Q: The target is a YCII-related domain-containing protein from Acinetobacter.

Target sequence: MYIVELNYLQPLTAVDALLPQHIEWLQQHFAAGHFISAGAKQPRTGGMILVKDMPEAQLKSILQQDPFQQVAEYRINQVQFSRTGTGFEQLQHY

Starting minibinder sequence: MIEVEELNGKLVARIRRGGKRIFVILIRKEGNRSYYLSYDYNKKIVVFQVRDNMNLIYKEEEEVGDLSEEELFRLAEEFYEEYKSR

In silico complex, binder last:
Amino acid sequence: MYIVELNYLQPLTAVDALLPQHIEWLQQHFAAGHFISAGAKQPRTGGMILVKDMPEAQLKSILQQDPFQQVAEYRINQVQFSRTGTGFEQLQHY
Amino acid sequence: MIEVEELNGKLVARIRRGGKRIFVILIRKEGNRSYYLSYDYNKKIVVFQVRDNMNLIYKEEEEVGDLSEEELFRLAEEFYEEYKSR
């Protein structure tokens, strides 16, 4: 799976102006089965998106559709979880 | 292309991607509550949204035809005032 970290490069007011369109993009890719989870960082300096495994070119194409491209930088980490706690075994299969 | 700027004391976003053309007004931000009007130039639809942080609390859509940015600002204030009066 991929762990995609967003770090905001603009003030939160600019980020908030794009938020409805960013959420629409998230919903599209949740519905398509691409995204596992998404959330804001605490403190709100950015966000995190968990993405099912896919060709990296496909992931980059999906991320380029995100309106937050104008206000954030993206860091991509690919991980295969080999160990999980009880009840979290699904994480080994994304 | 995505542009964010301040216009008439409000932040706006202009989004032009993949044949979509959208204008977004952040009407007000009051604590955790944010008020938006978005306009789709292709569909000629406005969407008024109220969000508590990221959570959608209220949404209203209206087909409006061709509107200028100035008209969209006036419409945004009307939606906000009407919502607050409830």

A: All structures and outcomes discussed here are computed predictions, plausible but unverified by measurement.

Q: If the binder's Val4→Ala variant were built, would it beat the starting design, our reference?

A: Probably not; it is predicted to fall short. Val4, on strand 1, rests against target Ala14 and Leu18, whereas the variant has no reliable pose. Alanine may be too small to cover that nonpolar patch.

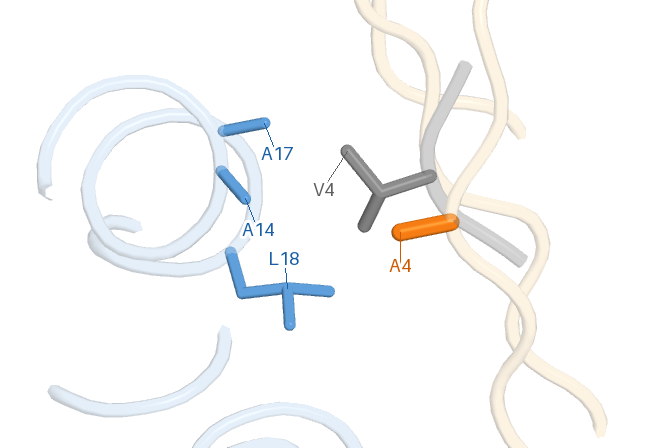
Val4→Ala beside target Ala14, Ala17 and Leu18, with the old side chain gray, the new one orange and target residues blue. Here and below, any dashes link polar atoms that lie close in one sampled model; the text goes by what most predictions agree on, which may be fewer bonds.

Q: Would Leu11→Arg/Ile22→Asn/Arg51→Lys/Met54→Tyr count as affinity maturation?

A: No, predicted affinity erodes. In the reference, these four binder residues meet target Thr13, Gln21 (only faintly), Ile23 and Leu19, respectively. The variant cannot be placed with confidence, and no single change can be blamed.

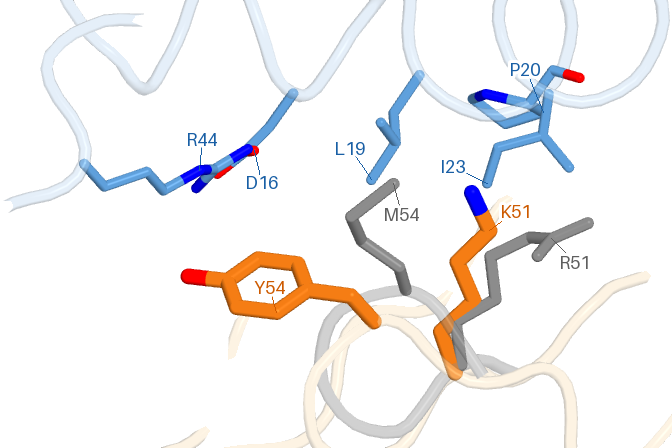
Met54→Tyr and Arg51→Lys, laid onto the reference pose, near target Asp16, Leu19, Pro20 and Ile23.

Q: Does Tyr36→Met weaken or strengthen binding?

A: It weakens modelled binding. From strand 4, Tyr36 hydrogen-bonds to the backbone of target Asp16 and leans on Pro20. The new pose is uncertain, but methionine has neither the hydroxyl nor the ring, which could explain the loss.

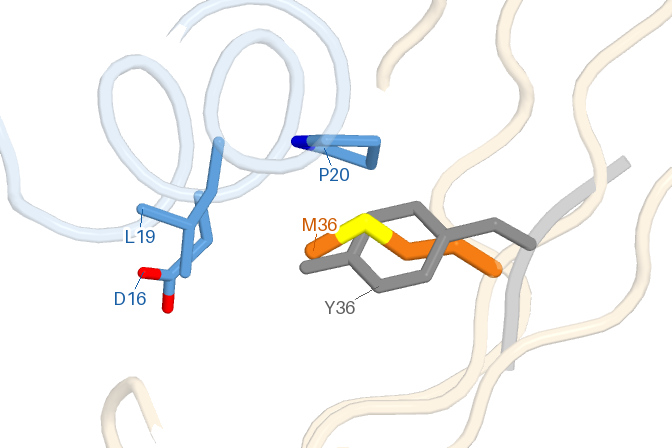
Tyr36→Met with target Asp16, Leu19 and Pro20.

Q: Would ordering Ile2→Leu give me a better binder?

A: No, a worse one is expected. Ile2, on strand 1, nestles against target Leu18, Pro67 and Gln70; the variant's contacts are unresolved. Leucine is the same size but branches differently, so shape seems to matter here.

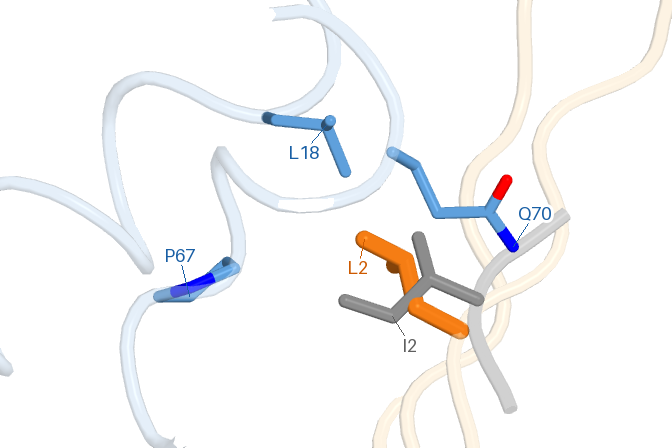
Ile2→Leu beside target Leu18, Pro67 and Gln70.

Q: Is the Gln49→Leu variant going to bind worse?

A: Yes, according to the prediction. Gln49, on strand 5, only grazes target Pro20, and the variant has no dependable pose. So faint a contact does not explain the decline.

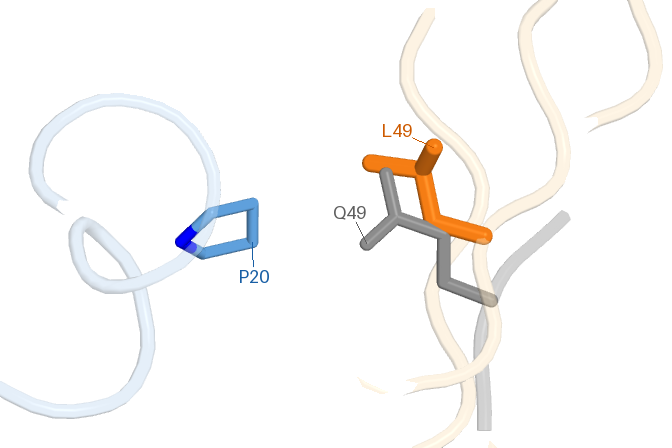
Gln49→Leu next to target Pro20.

Q: Any binding benefit from Leu11→Ser/Lys29→Asn/Gln49→Leu/Asn53→Tyr?

A: None; it is a predicted liability. Binder Leu11 touches target Thr13, while binder Lys29 forms a salt bridge with target Asp16, though near the target's like-charged Arg44. Binder Gln49 and Asn53 skim target Pro20 and Leu19. The new arrangement is unclear. Losing the bridge may hurt, but Gln49→Leu is already unfavorable alone.

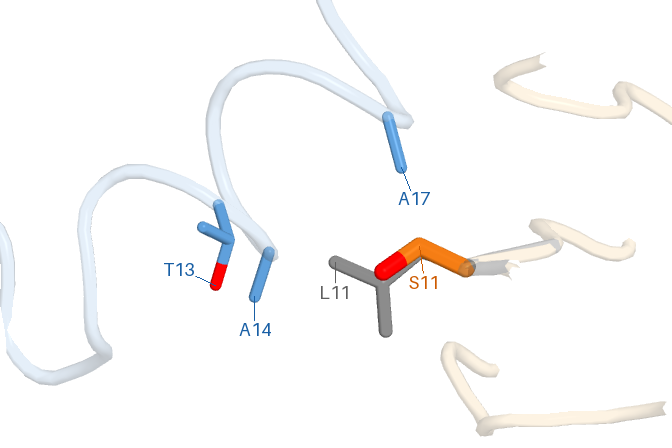
Leu11→Ser, laid onto the reference pose, with target Thr13, Ala14 and Ala17.

Q: Assuming Leu11→Phe were built, would it outbind the reference?

A: Most likely, yes, and it becomes the new reference. On strand 2, leucine contacts only target Thr13, while phenylalanine also reaches Ala14. The ring probably covers more of this helix, whose small side chains leave room for it.

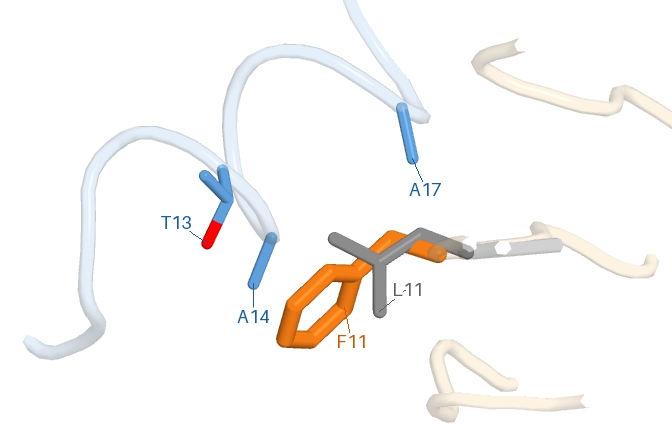
Leu11→Phe beside target Thr13, Ala14 and Ala17.

Q: Would Phe11→Glu be an affinity-maturing change?

A: No, computed affinity drops sharply. The ring's packing against target Thr13 and Ala14 gives way to an uncertain pose. Glutamate is costly to shield from water, so it presumably suits this contact poorly.

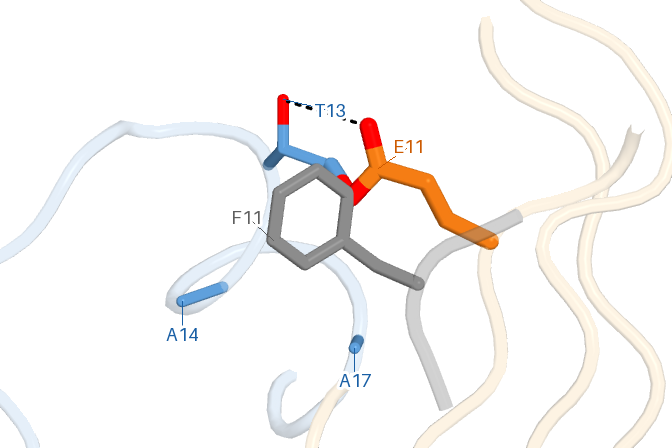
Phe11→Glu with target Thr13, Ala14 and Ala17.

Q: Does Ala13→Ile strengthen binding or weaken it?

A: It greatly weakens predicted binding. The binder's Ala13, on strand 2, sits against target Ala17 and Leu18. With isoleucine, no convincing complex emerges, suggesting that a space fitting a methyl group cannot take a larger, branched side chain.

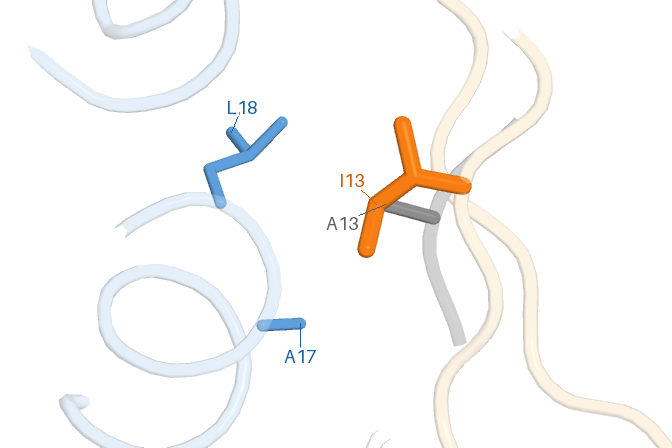
Ala13→Ile near target Ala17 and Leu18.

Q: Would I get a better binder by ordering Ile15→Val/Arg17→Tyr/Lys20→Arg/Met54→Tyr?

A: No, the prediction is for a far worse one. Binder Ile15 lies against target Leu18 and Gln21, and binder Arg17 hydrogen-bonds to the backbone of target Gln65. Binder Lys20 pairs with target Glu24, and binder Met54 touches target Leu19. Without a trustworthy new pose, it is unclear which of these contacts suffer.

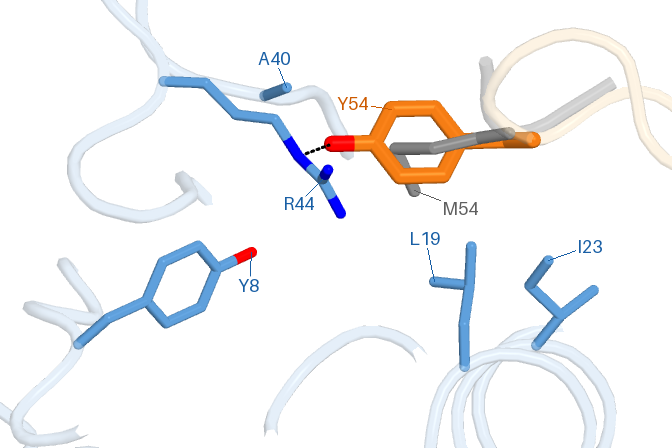
Met54→Tyr among target Tyr8, Leu19, Ile23, Ala40 and Arg44.

Q: Will the Gln49→Tyr variant bind the target worse?

A: Yes, it is expected to. Tyrosine settles onto target Pro20, which glutamine merely brushes, and binder Met54 gains contact with target Ile23. These gains leave the loss unexplained; more contact need not make a better design.

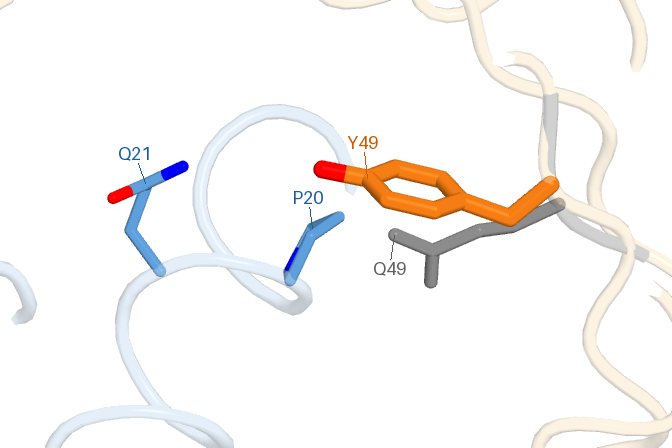
Gln49→Tyr beside target Pro20 and Gln21.

Q: Is there any binding benefit in Arg17→Gly?

A: None; it is modelled as a liability. Arg17, on strand 2, lies along target Gln65 and hydrogen-bonds to its backbone, while glycine makes no lasting contact. That likely removes an anchor and may also loosen the strand.

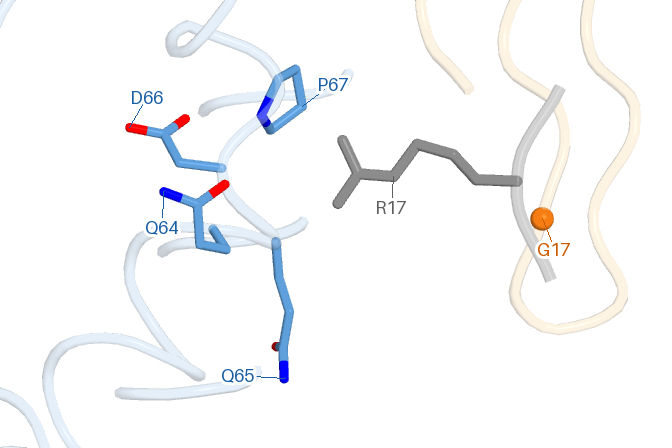
Arg17→Gly with target Gln64, Gln65, Asp66 and Pro67.

Q: If Phe11→Ile were made, would it beat the reference?

A: Probably not; they are predicted to be about even, so Phe11 stays. Isoleucine keeps target Thr13 and trades Ala14 for Ala17. Binder Lys29 and Met54 also gain packing against target Asp16 and Ile23, respectively. An aromatic ring apparently is not essential here.

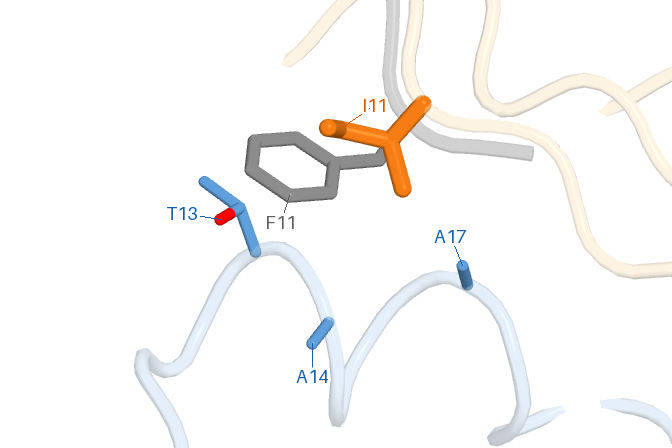
Phe11→Ile near target Thr13, Ala14 and Ala17.

Q: Would Arg51→Tyr mature affinity?

A: Yes, predicted affinity rises greatly, and Tyr51 joins Phe11 in the reference. On strand 5, arginine hardly reaches target Pro20 and Ile23, whereas tyrosine packs against both. A broad ring probably suits these nonpolar side chains better than a flexible, charged chain does.

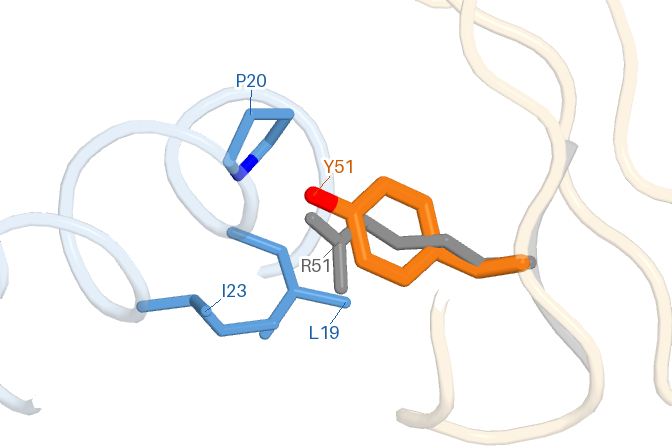
Arg51→Tyr beside target Leu19, Pro20 and Ile23.

Q: Does Phe11→Trp/Ile22→His/Tyr36→Met/Asn53→Phe weaken or strengthen binding?

A: It weakens computed binding severely. In the reference, binder Phe11 covers target Thr13 and Ala14, binder Tyr36 holds target Asp16 and Pro20, and the other two make glancing contacts. The variant's placement is unreliable. Tyr36→Met hurts alone in an earlier variant, so it plausibly contributes.

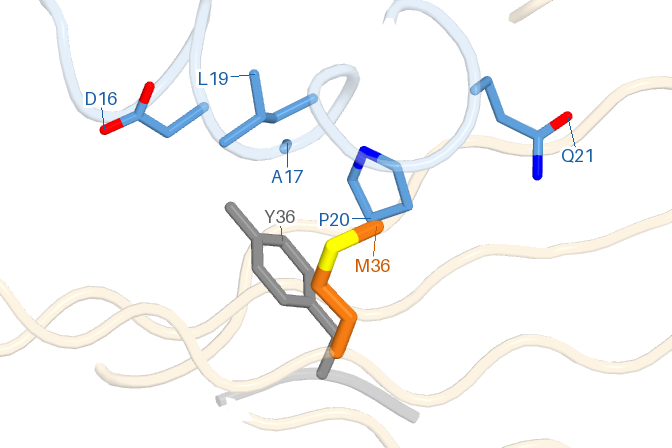
Tyr36→Met, laid onto the reference pose, near target Asp16, Ala17, Leu19, Pro20 and Gln21.

Q: Would ordering Val4→Ile get me a better binder than I have now?

A: No, an equivalent one is predicted, and the reference keeps Val4. Both side chains contact target Ala14 and Leu18, so the extra carbon seems tolerated without adding much.

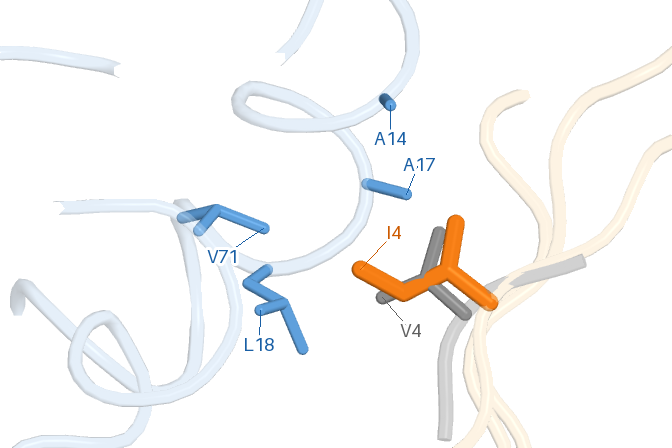
Val4→Ile with target Ala14, Ala17, Leu18 and Val71.

Q: Is Ala13→Pro/Leu26→Asp/Tyr51→Leu/Met54→Phe going to bind worse?

A: Yes, far worse in the prediction. In order, the original residues contact target Ala17 and Leu18; Asp16; Pro20 and Ile23; and Leu19. No clear pose replaces this arrangement. Proline may distort strand 2, and aspartate may repel target Asp16, but neither change is isolated.

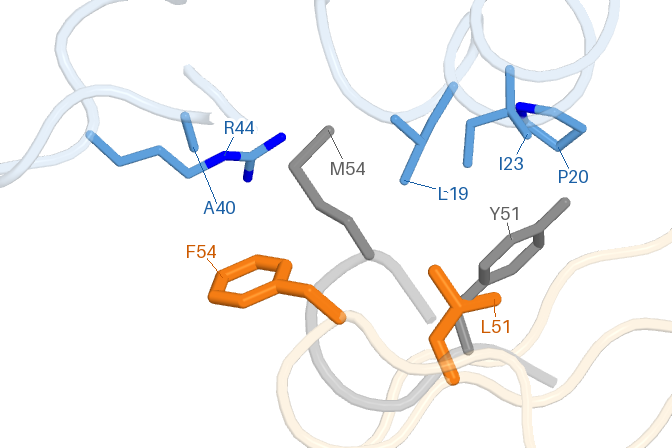
Met54→Phe and Tyr51→Leu, laid onto the reference pose, near target Leu19, Pro20 and Ile23.

Q: Any binding benefit from Val4→Ile/Phe11→Val/Ser38→Gln/Asn53→Gly?

A: Yes, a predicted benefit, and all four changes enter the reference. On strand 4, Ser38 has no persistent contact, whereas Gln38 rests on target Pro20 and hydrogen-bonds to Gln21. Binder Ile4 retains target Ala14 and Leu18, Val11 keeps target Thr13 but gives up Ala14, and Gly53, in a loop, still only grazes target Leu19. Binder Ala13 and Leu26 lose their packing against target Leu18 and Asp16, respectively. Glutamine's longer reach could explain the gain, but no variant separates it from its companions.

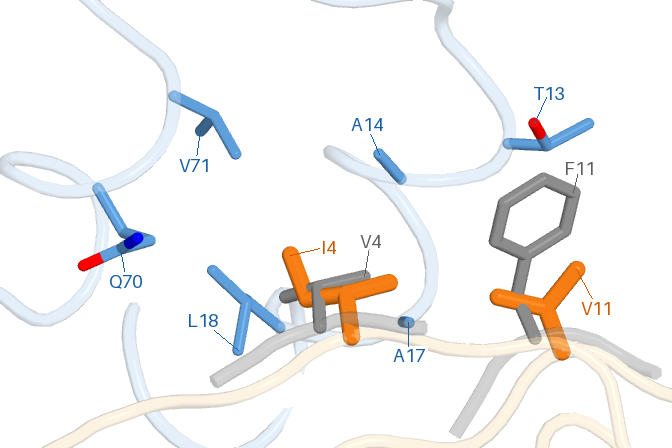
Val4→Ile and Phe11→Val beside target Thr13, Ala14, Ala17 and Leu18.

Q: Assuming the Gln49→Trp variant were built, would it outbind the reference?

A: Probably not; it is predicted to fall short, so Gln49 stays. Tryptophan turns a faint touch on target Pro20 into packing, and binder Leu26 and Tyr51 pick up target Asp16 and Ile23. However, binder Ala13 leaves target Ala17, and binder Arg17 and Lys20 lose hydrogen bonds to the target's Gln64 backbone and Gln21, respectively. The bulky ring may shift the binder, though smaller replacements also fare worse.

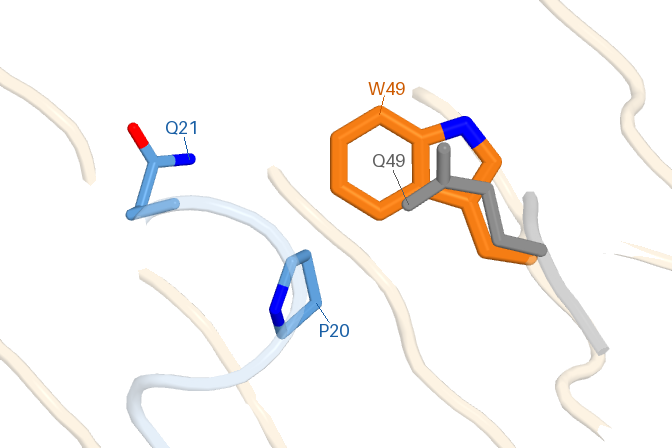
Gln49→Trp next to target Pro20 and Gln21.

Q: Which design is best overall?

A: The one carrying Val4→Ile/Leu11→Val/Ser38→Gln/Arg51→Tyr/Asn53→Gly. It is predicted to bind far better than the start, with a confidently modelled interface.

Its sequence: MIEIEELNGKVVARIRRGGKRIFVILIRKEGNRSYYLQYDYNKKIVVFQVYDGMNLIYKEEEEVGDLSEEELFRLAEEFYEEYKSR

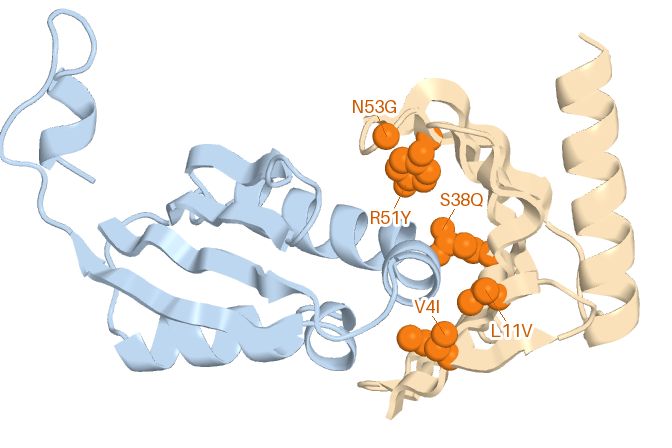
The whole final complex, with the target pale blue, the binder pale orange and side chains that differ from the start as orange spheres.

Q: What does this target want from a binder?

A: The predictions favor strands that lay well-fitted nonpolar side chains against the target's helices. Around target Thr13, Ala14, Ala17 and Leu18, that means isoleucine at binder position 2, valine or isoleucine at 4, and a small alanine at 13. Position 11 does well with phenylalanine or isoleucine, and accepts valine in combination.

Around target Pro20, they favor binder Tyr36, with its hydrogen bond to the target backbone, and Tyr51, the largest single gain. The best design also places Gln38 there, Met54 on target Leu19, and Ile15 and Ile22 on target Gln21. Its polar anchors include Arg17 on the backbone of target Gln64 and Gln65, and salt bridges from Lys20 and Lys29 to target Glu24 and Asp16.

On the binder, the predictions argue against leucine at 2, shrinking position 4, a negative charge at 11, bulk at 13, and giving up Arg17 or Tyr36. They also favor leaving Gln49 alone, since leucine, tyrosine and tryptophan all do worse there, even when they add contact.